The target was a DUF1476 domain-containing protein from an unclassified Rhizobium.

Target sequence: MPPHTAALRREPADDVDNDNIRARRNALMAHWAAERLALSAWEIAAYAEMLHAVDHEEPGDADVLRQLKADFAERGVAIDERELESALRTCHKQALRETWCTD

Starting minibinder: PSLREIKKEHYRMLREVFRLYFKARDAGGFSEEQKKQLLRAIMEEQVREFWRKYAEQKGELEGFVDYHVRAILEAAGLL

Structure prediction before any mutation:
Amino acid sequence: MPPHTAALRREPADDVDNDNIRARRNALMAHWAAERLALSAWEIAAYAEMLHAVDHEEPGDADVLRQLKADFAERGVAIDERELESALRTCHKQALRETWCTD
Amino acid sequence: PSLREIKKEHYRMLREVFRLYFKARDAGGFSEEQKKQLLRAIMEEQVREFWRKYAEQKGELEGFVDYHVRAILEAAGLL
């Protein structure tokens, strides 16, 4: 059975699920960054929404990383770009675990 | 302007909202409630200005701007 034949056109729900995974990942990134950016709980929620909004500008994750790097720099927070990338990968894996559905 | 260009300008506007907020917040002297009201005020002003300009260019329906302002404030937990 060929996989592409069995995989019908994606439903809108599949697109929503992918967006929800990225939204969850971006919320995890906001929590990860909170201590360094001195964010209180309500600020974390607002910042997470901003990160998710910028995530839609270009394909991939460059917009989210660029935003965090700019915010760290504006606040005088030293951060290694590799540390940012590692944190994003970790948050993405965690978001997948949290939204993983059995077939 | 194209939909892609509108989206890029919207993202730039949101980056500016948070830049302005953090600058004002870091100047100090605000309670937690005042900081929340500050972010809400900055976001509402910037989002309204953005969508008003777009609505004028497109001749959009009445309430279009208010809808977008409310939607983003709700998403940010500021409403």
């Amino acid at each position: 059975m060929p996989p592409h034949t069995a995989a019908l056109r994606r439903e809108p729900a599949d697109d929503v699920d992918n967006d929800n995974i990225r939204a969850r990942r971006n919320a995890l990134m906001a929590h990860w960054a909170a201590e360094r950016l001195a964010l209180s709980a309500w600020e974390i929620a607002a910042y997470a929404e901003m990160l998710h909004a910028v995530d839609h500008e270009e394909p991939g994750d460059a917009d989210v990383l660029r935003q965090l790097k700019a915010d760290f720099a504006e606040r005088g927070v030293a951060i290694d770009e590799r540390e940012l990338e590692s944190a994003l990968r970790t948050c993405h894996k965690q978001a997948l675990r949290e939204t993983w559905c059995t077939d | 302007p194209s939909l892609r260009e509108i989206k890029k300008e919207h993202y730039r506007m949101l980056r500016e909202v948070f830049r302005l907020y953090f600058k004002a917040r870091d100047a100090g002297g605000f309670s937690e409630e005042q900081k929340k009201q500050l972010l809400r005020a900055i976001m509402e002003e910037q989002v309204r200005e953005f969508w008003r300009k777009y609505a004028e260019q497109k001749g959009e329906l009445e309430g279009f701007v208010d809808y977008h302002v409310r939607a983003i404030l709700e998403a940010a937990g500021l409403l």

All structures and effects on binding here were computed, and none was tested at the bench.

The first step was Gln46Lys, and with it in place the binder was predicted to match the starting design. Neither side chain at this helix 2 position made steady contact with the target, so the added charge presumably had nothing to act on. The starting design remained the parent, the best design so far and the base for the next swap.

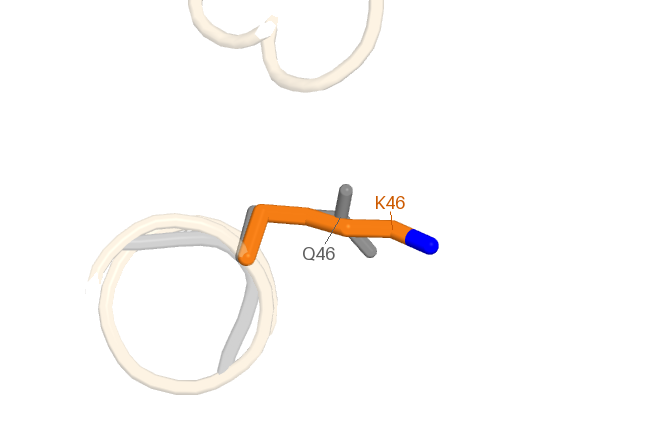
Gln46Lys, overlaid in the new pose, with the old side chain gray, the new one orange and no target residue (otherwise blue) near enough to draw. Dashes in these pictures mark polar contacts in a single prediction; the discussion ignores those that don't recur across predictions.

With Lys23Leu and Ala76Lys together, modeled binding was about the same as the parent's. Binder position 23 only grazed target Glu74 either way. On helix 3, Lys76 traded alanine's packing on target Ala46 for packing and a salt bridge with target Glu49, while the pose shifted and binder Tyr11 lost target Val54. Gains and losses may have canceled, and neither swap was kept.

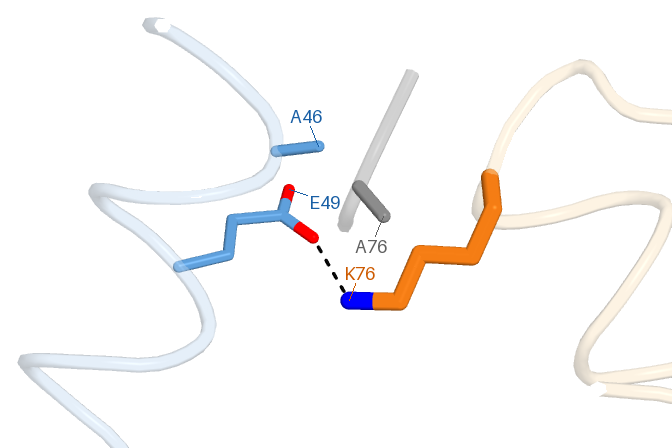
Ala76Lys with target Ala46 and Glu49.

The Arg25Asn plus Leu39Met variant was predicted to lose a great deal of affinity. In the parent, Arg25 on helix 1 hydrogen-bonded to the backbone of target Leu37 and Ala38 and formed a salt bridge with target Glu43, while the binder's own Leu39 lay against target Trp42. The variant could not be placed reliably. Short, neutral asparagine seemed a poor substitute for arginine, though the two swaps were not separated.

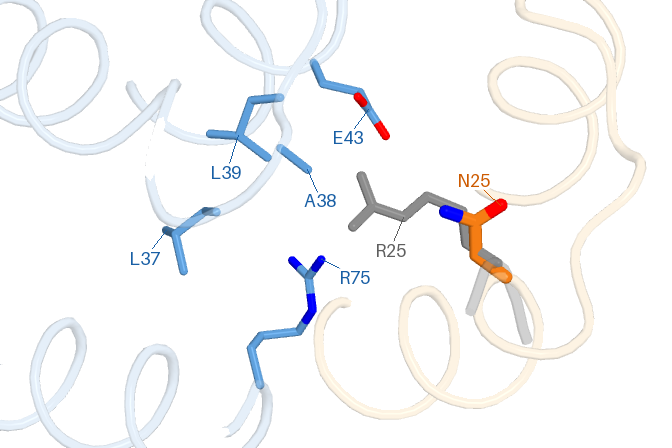
Arg25Asn laid onto the parent's pose, with target Leu37, Ala38, Glu43 and Arg75.

Checked in silico, Tyr21Phe looked like an upgrade. On helix 1, the tyrosine had touched target Trp42 and Glu43 and hydrogen-bonded to the latter, whereas phenylalanine kept only Trp42. The pose shifted, pairing binder Arg12 with target Glu57 and bringing binder Phe18 and Phe22 against target Glu49 and Met50, at the cost of contacts with target Leu39, Tyr47 and Val54. The gain may have come from this reseating more than from the ring itself. This became the parent.

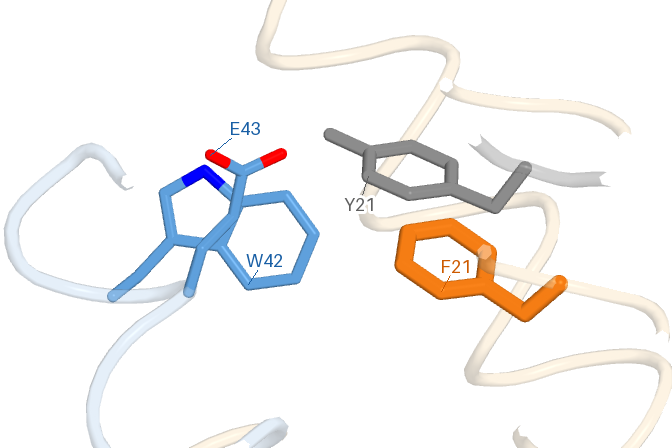
Tyr21Phe with target Trp42 and Glu43.

With Leu79Ala, the binder was predicted to rank alongside the parent. This C-terminal residue had no lasting contact with the target in either form, which probably explained the indifference. Leucine stayed.

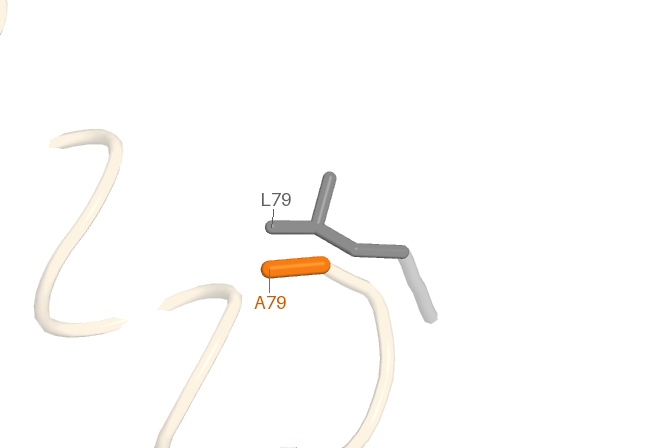
Leu79Ala, with no target residue close enough to show.

Once Leu14Glu was made, the binder was expected to bind far worse. Leu14 on helix 1 had only brushed target Ala53, yet the variant had no dependable pose. That light contact hardly explained the drop. Possibly a carboxylate was unwelcome near target Glu49, or the leucine supported the binder's own fold.

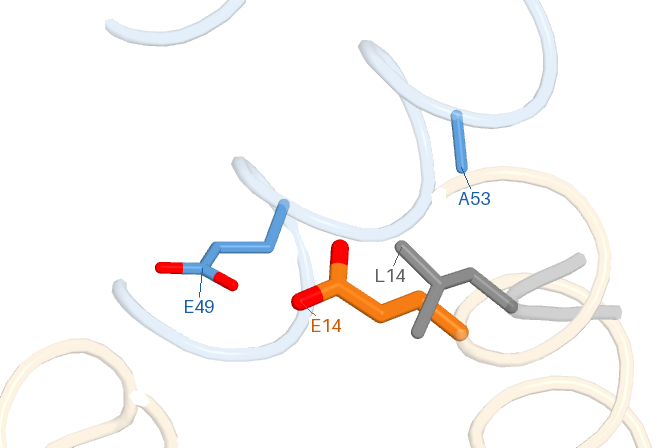
Leu14Glu with target Glu49 and Ala53.

With Arg15Pro in place, the modeled binder fell far short of the parent. Proline retained the packing against target Val54 but gave up arginine's salt bridge to target Glu57. The binder shifted, its Arg12 also lost Glu57, and its Leu3 and Arg4 picked up target Asp19 and His56. Proline lacks a backbone NH, so it probably distorted helix 1 as well as removing a useful charge.

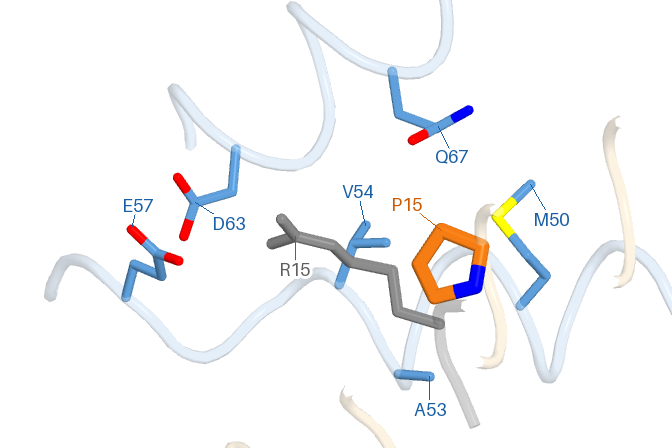
Arg15Pro with target Val54, Glu57, Asp63 and Gln67.

With Arg25Trp and Ala75Leu, computed binding was much weaker than the parent's. Binder Arg25 had held the target's Ala38 backbone and Glu43, and binder Ala75 on helix 3 had rested on target Glu49. No trustworthy pose emerged. Losing arginine's charge was a plausible cause, but extra bulk at position 75 could have contributed.

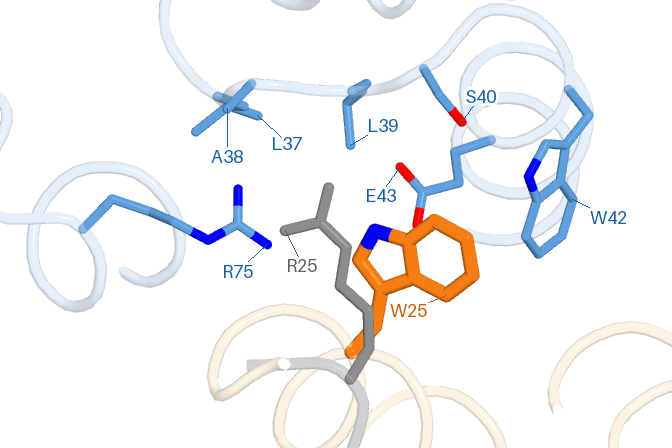
Arg25Trp laid onto the parent's pose, with target Ala38, Trp42, Glu43 and Arg75.

The Lys7Met plus Phe21His variant was predicted to lose affinity. On helix 1, Met7 lay against target Leu8 and His56, where lysine had only skimmed His56. Binder His21 kept target Trp42 and added packing and a hydrogen bond with target Glu43. However, the pose moved, and the contacts that binder Arg12, Phe18 and Phe22 had gained with Tyr21Phe disappeared. That may have been the cost, though neither swap could be blamed alone.

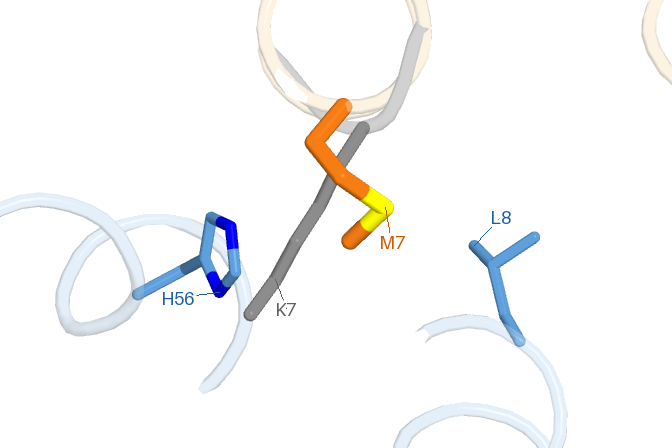
Lys7Met, overlaid in the new pose, with target Leu8 and His56.

Arg12Glu looked like a large upgrade in silico. The swap replaced a helix 1 salt bridge to target Glu57 with one to target Arg66, despite leaving like charges close together at Glu57. In the shifted pose, binder Tyr11 gained target Val54 and Glu57 and binder Arg15 paired with target Asp63, while binder Phe18 and Phe22 let go of target Glu49 and Met50. The charge reversal seemed to reseat the helix more favorably, and it was carried forward.

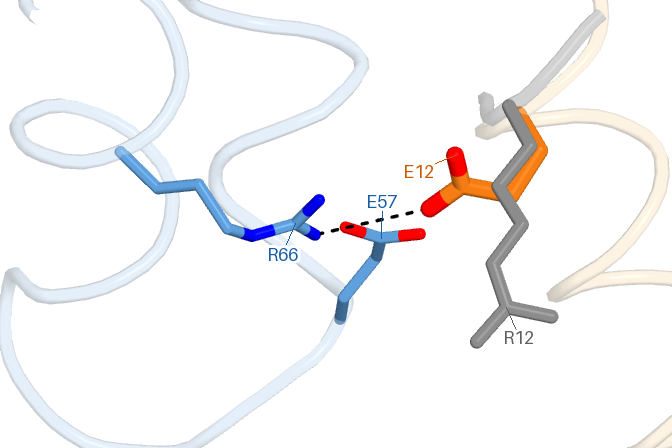
Arg12Glu, overlaid in the new pose, with target Glu57 and Arg66.

With Phe21Tyr, the binder was predicted to rank level with the new parent. The restored hydroxyl hydrogen-bonded to target Glu43, but binder Lys35 lost its salt bridge to that residue and binder Glu32 lost its hydrogen bond to target Ser40. Phenylalanine's earlier advantage therefore appeared to depend on context. Phe21 stayed.

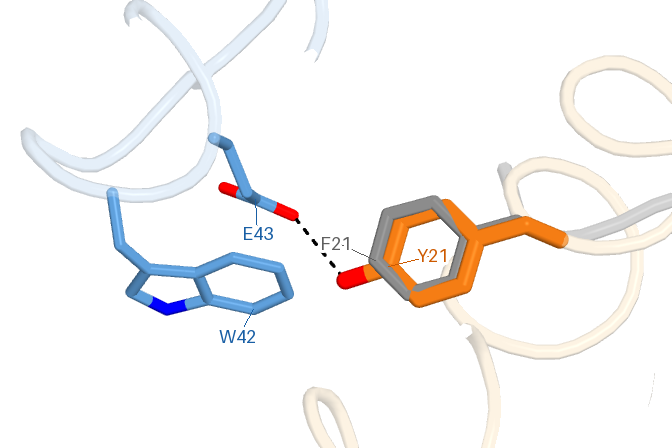
Phe21Tyr with target Trp42 and Glu43.

When Lys8Tyr and Phe18Ala were made, the binder was expected to bind worse. On helix 1, Tyr8 settled against target His56, where lysine had scarcely reached target Glu57. Binder Phe18 had covered target Ala46, Tyr47 and Met50, but alanine reached only Met50. The lost hydrophobic coverage was the likelier cause, although it was not tested alone.

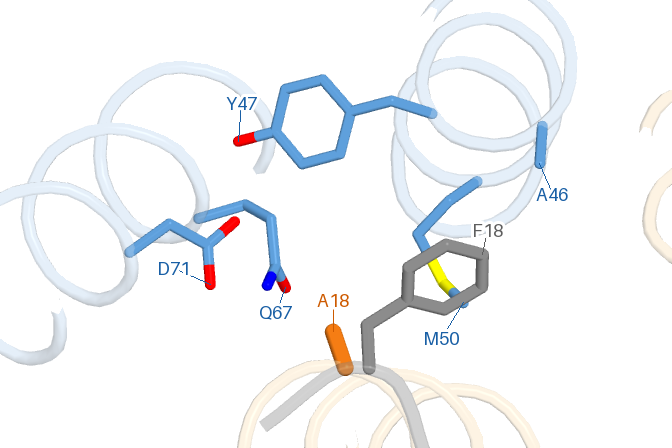
Phe18Ala with target Ala46, Tyr47 and Met50.

With Lys58Arg in place, the binder matched the parent in the predictions. This helix 3 swap preserved the charge, and neither residue engaged the target steadily. It was not kept.

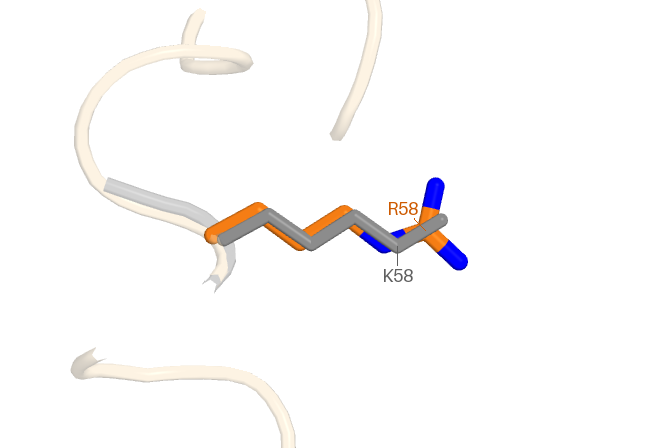
Lys58Arg, with no target residue within drawing range.

With Arg25Val and Asp26Asn, predicted binding was far weaker than the parent's. Valine could not supply arginine's bonds to the target backbone and Glu43, and asparagine removed the charge that had paired binder Asp26 with target Arg75. The pose became uncertain, as it had whenever Arg25 was replaced. That suggested an anchor, though another swap had always come along.

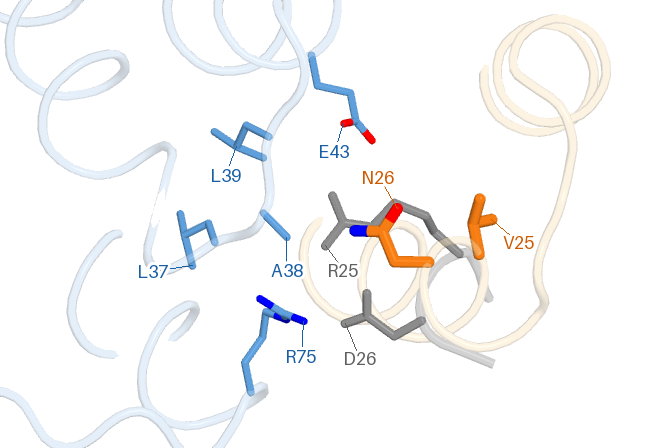
Arg25Val and Asp26Asn laid onto the parent's pose, with target Leu37, Ala38, Glu43 and Arg75.

The His10Phe plus Leu39Phe variant was predicted to gain affinity. Binder position 10 on helix 1 made no steady target contact before or after. On helix 2, Phe39 packed against target Trp42, where leucine had only grazed Trp42 and Ala46, although binder Lys35 lost its hold on target Trp42 and Glu43. Aromatic packing was a reasonable explanation, but an indirect effect of Phe10 remained possible. Both swaps entered the parent.

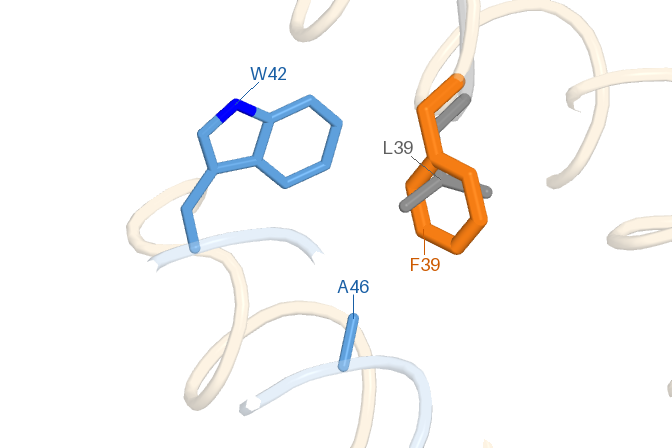
Leu39Phe with target Trp42 and Ala46.

In silico, Ala75Trp looked like a downgrade. Alanine on helix 3 had fitted against target Ala45 and Glu49, while tryptophan kept only Glu49 and added a hydrogen bond to it. Binder Ala76 moved from target Trp42 to Ala46, binder Ile72 and Leu78 gained packing, and binder Tyr11 lost target His56. These mixed changes did not clearly explain the result, though the large ring may have disturbed the fit.

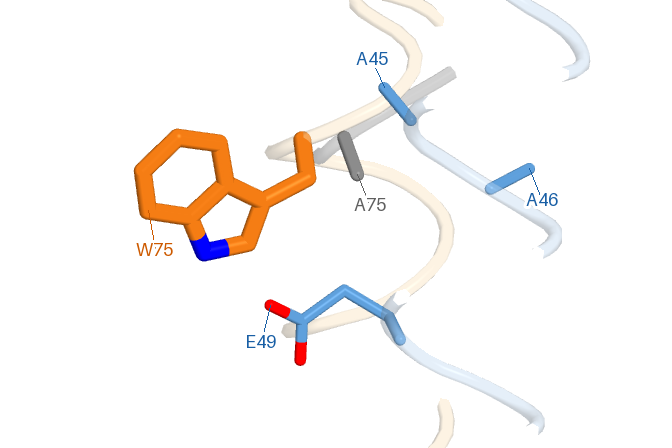
Ala75Trp with target Ala45, Ala46 and Glu49.

The best design overall carried His10Phe, Arg12Glu, Tyr21Phe and Leu39Phe, and was predicted to bind far better than the start.

Final sequence: PSLREIKKEFYEMLREVFRLFFKARDAGGFSEEQKKQLFRAIMEEQVREFWRKYAEQKGELEGFVDYHVRAILEAAGLL

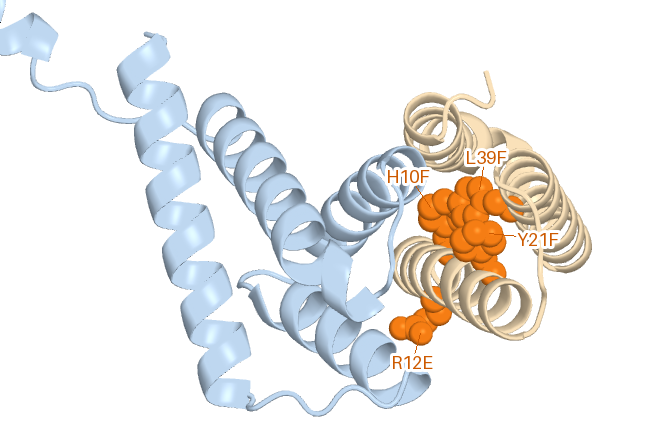
The whole final complex, with the target pale blue, the binder pale orange and the side chains changed from the start as orange spheres.

Against this target, the predictions favored an aromatic face on binder helix 1: Tyr11 over target Ala53, Val54, His56 and Glu57, Phe18 over target Ala46, Tyr47 and Met50, and Phe22 against target Leu39 and Tyr47. They also favored rings around target Trp42, with phenylalanine or, in the later background, tyrosine at binder position 21, and phenylalanine at 39, tested only alongside Phe10.

Around that face, the preferred binder charges were Arg15 for target Glu57 and Asp63, Arg25 for target Glu43 and the nearby backbone, and Asp26 for target Arg75. Glutamate was strongly preferred to arginine at binder position 12, although its bridge to target Arg66 was absent from the final model. The predictions disfavored proline at binder position 15, glutamate at 14, and variants that replaced Arg25, shrank Phe18 or enlarged Ala75. Swaps at binder positions 46, 58 and 79, away from the target, made little predicted difference.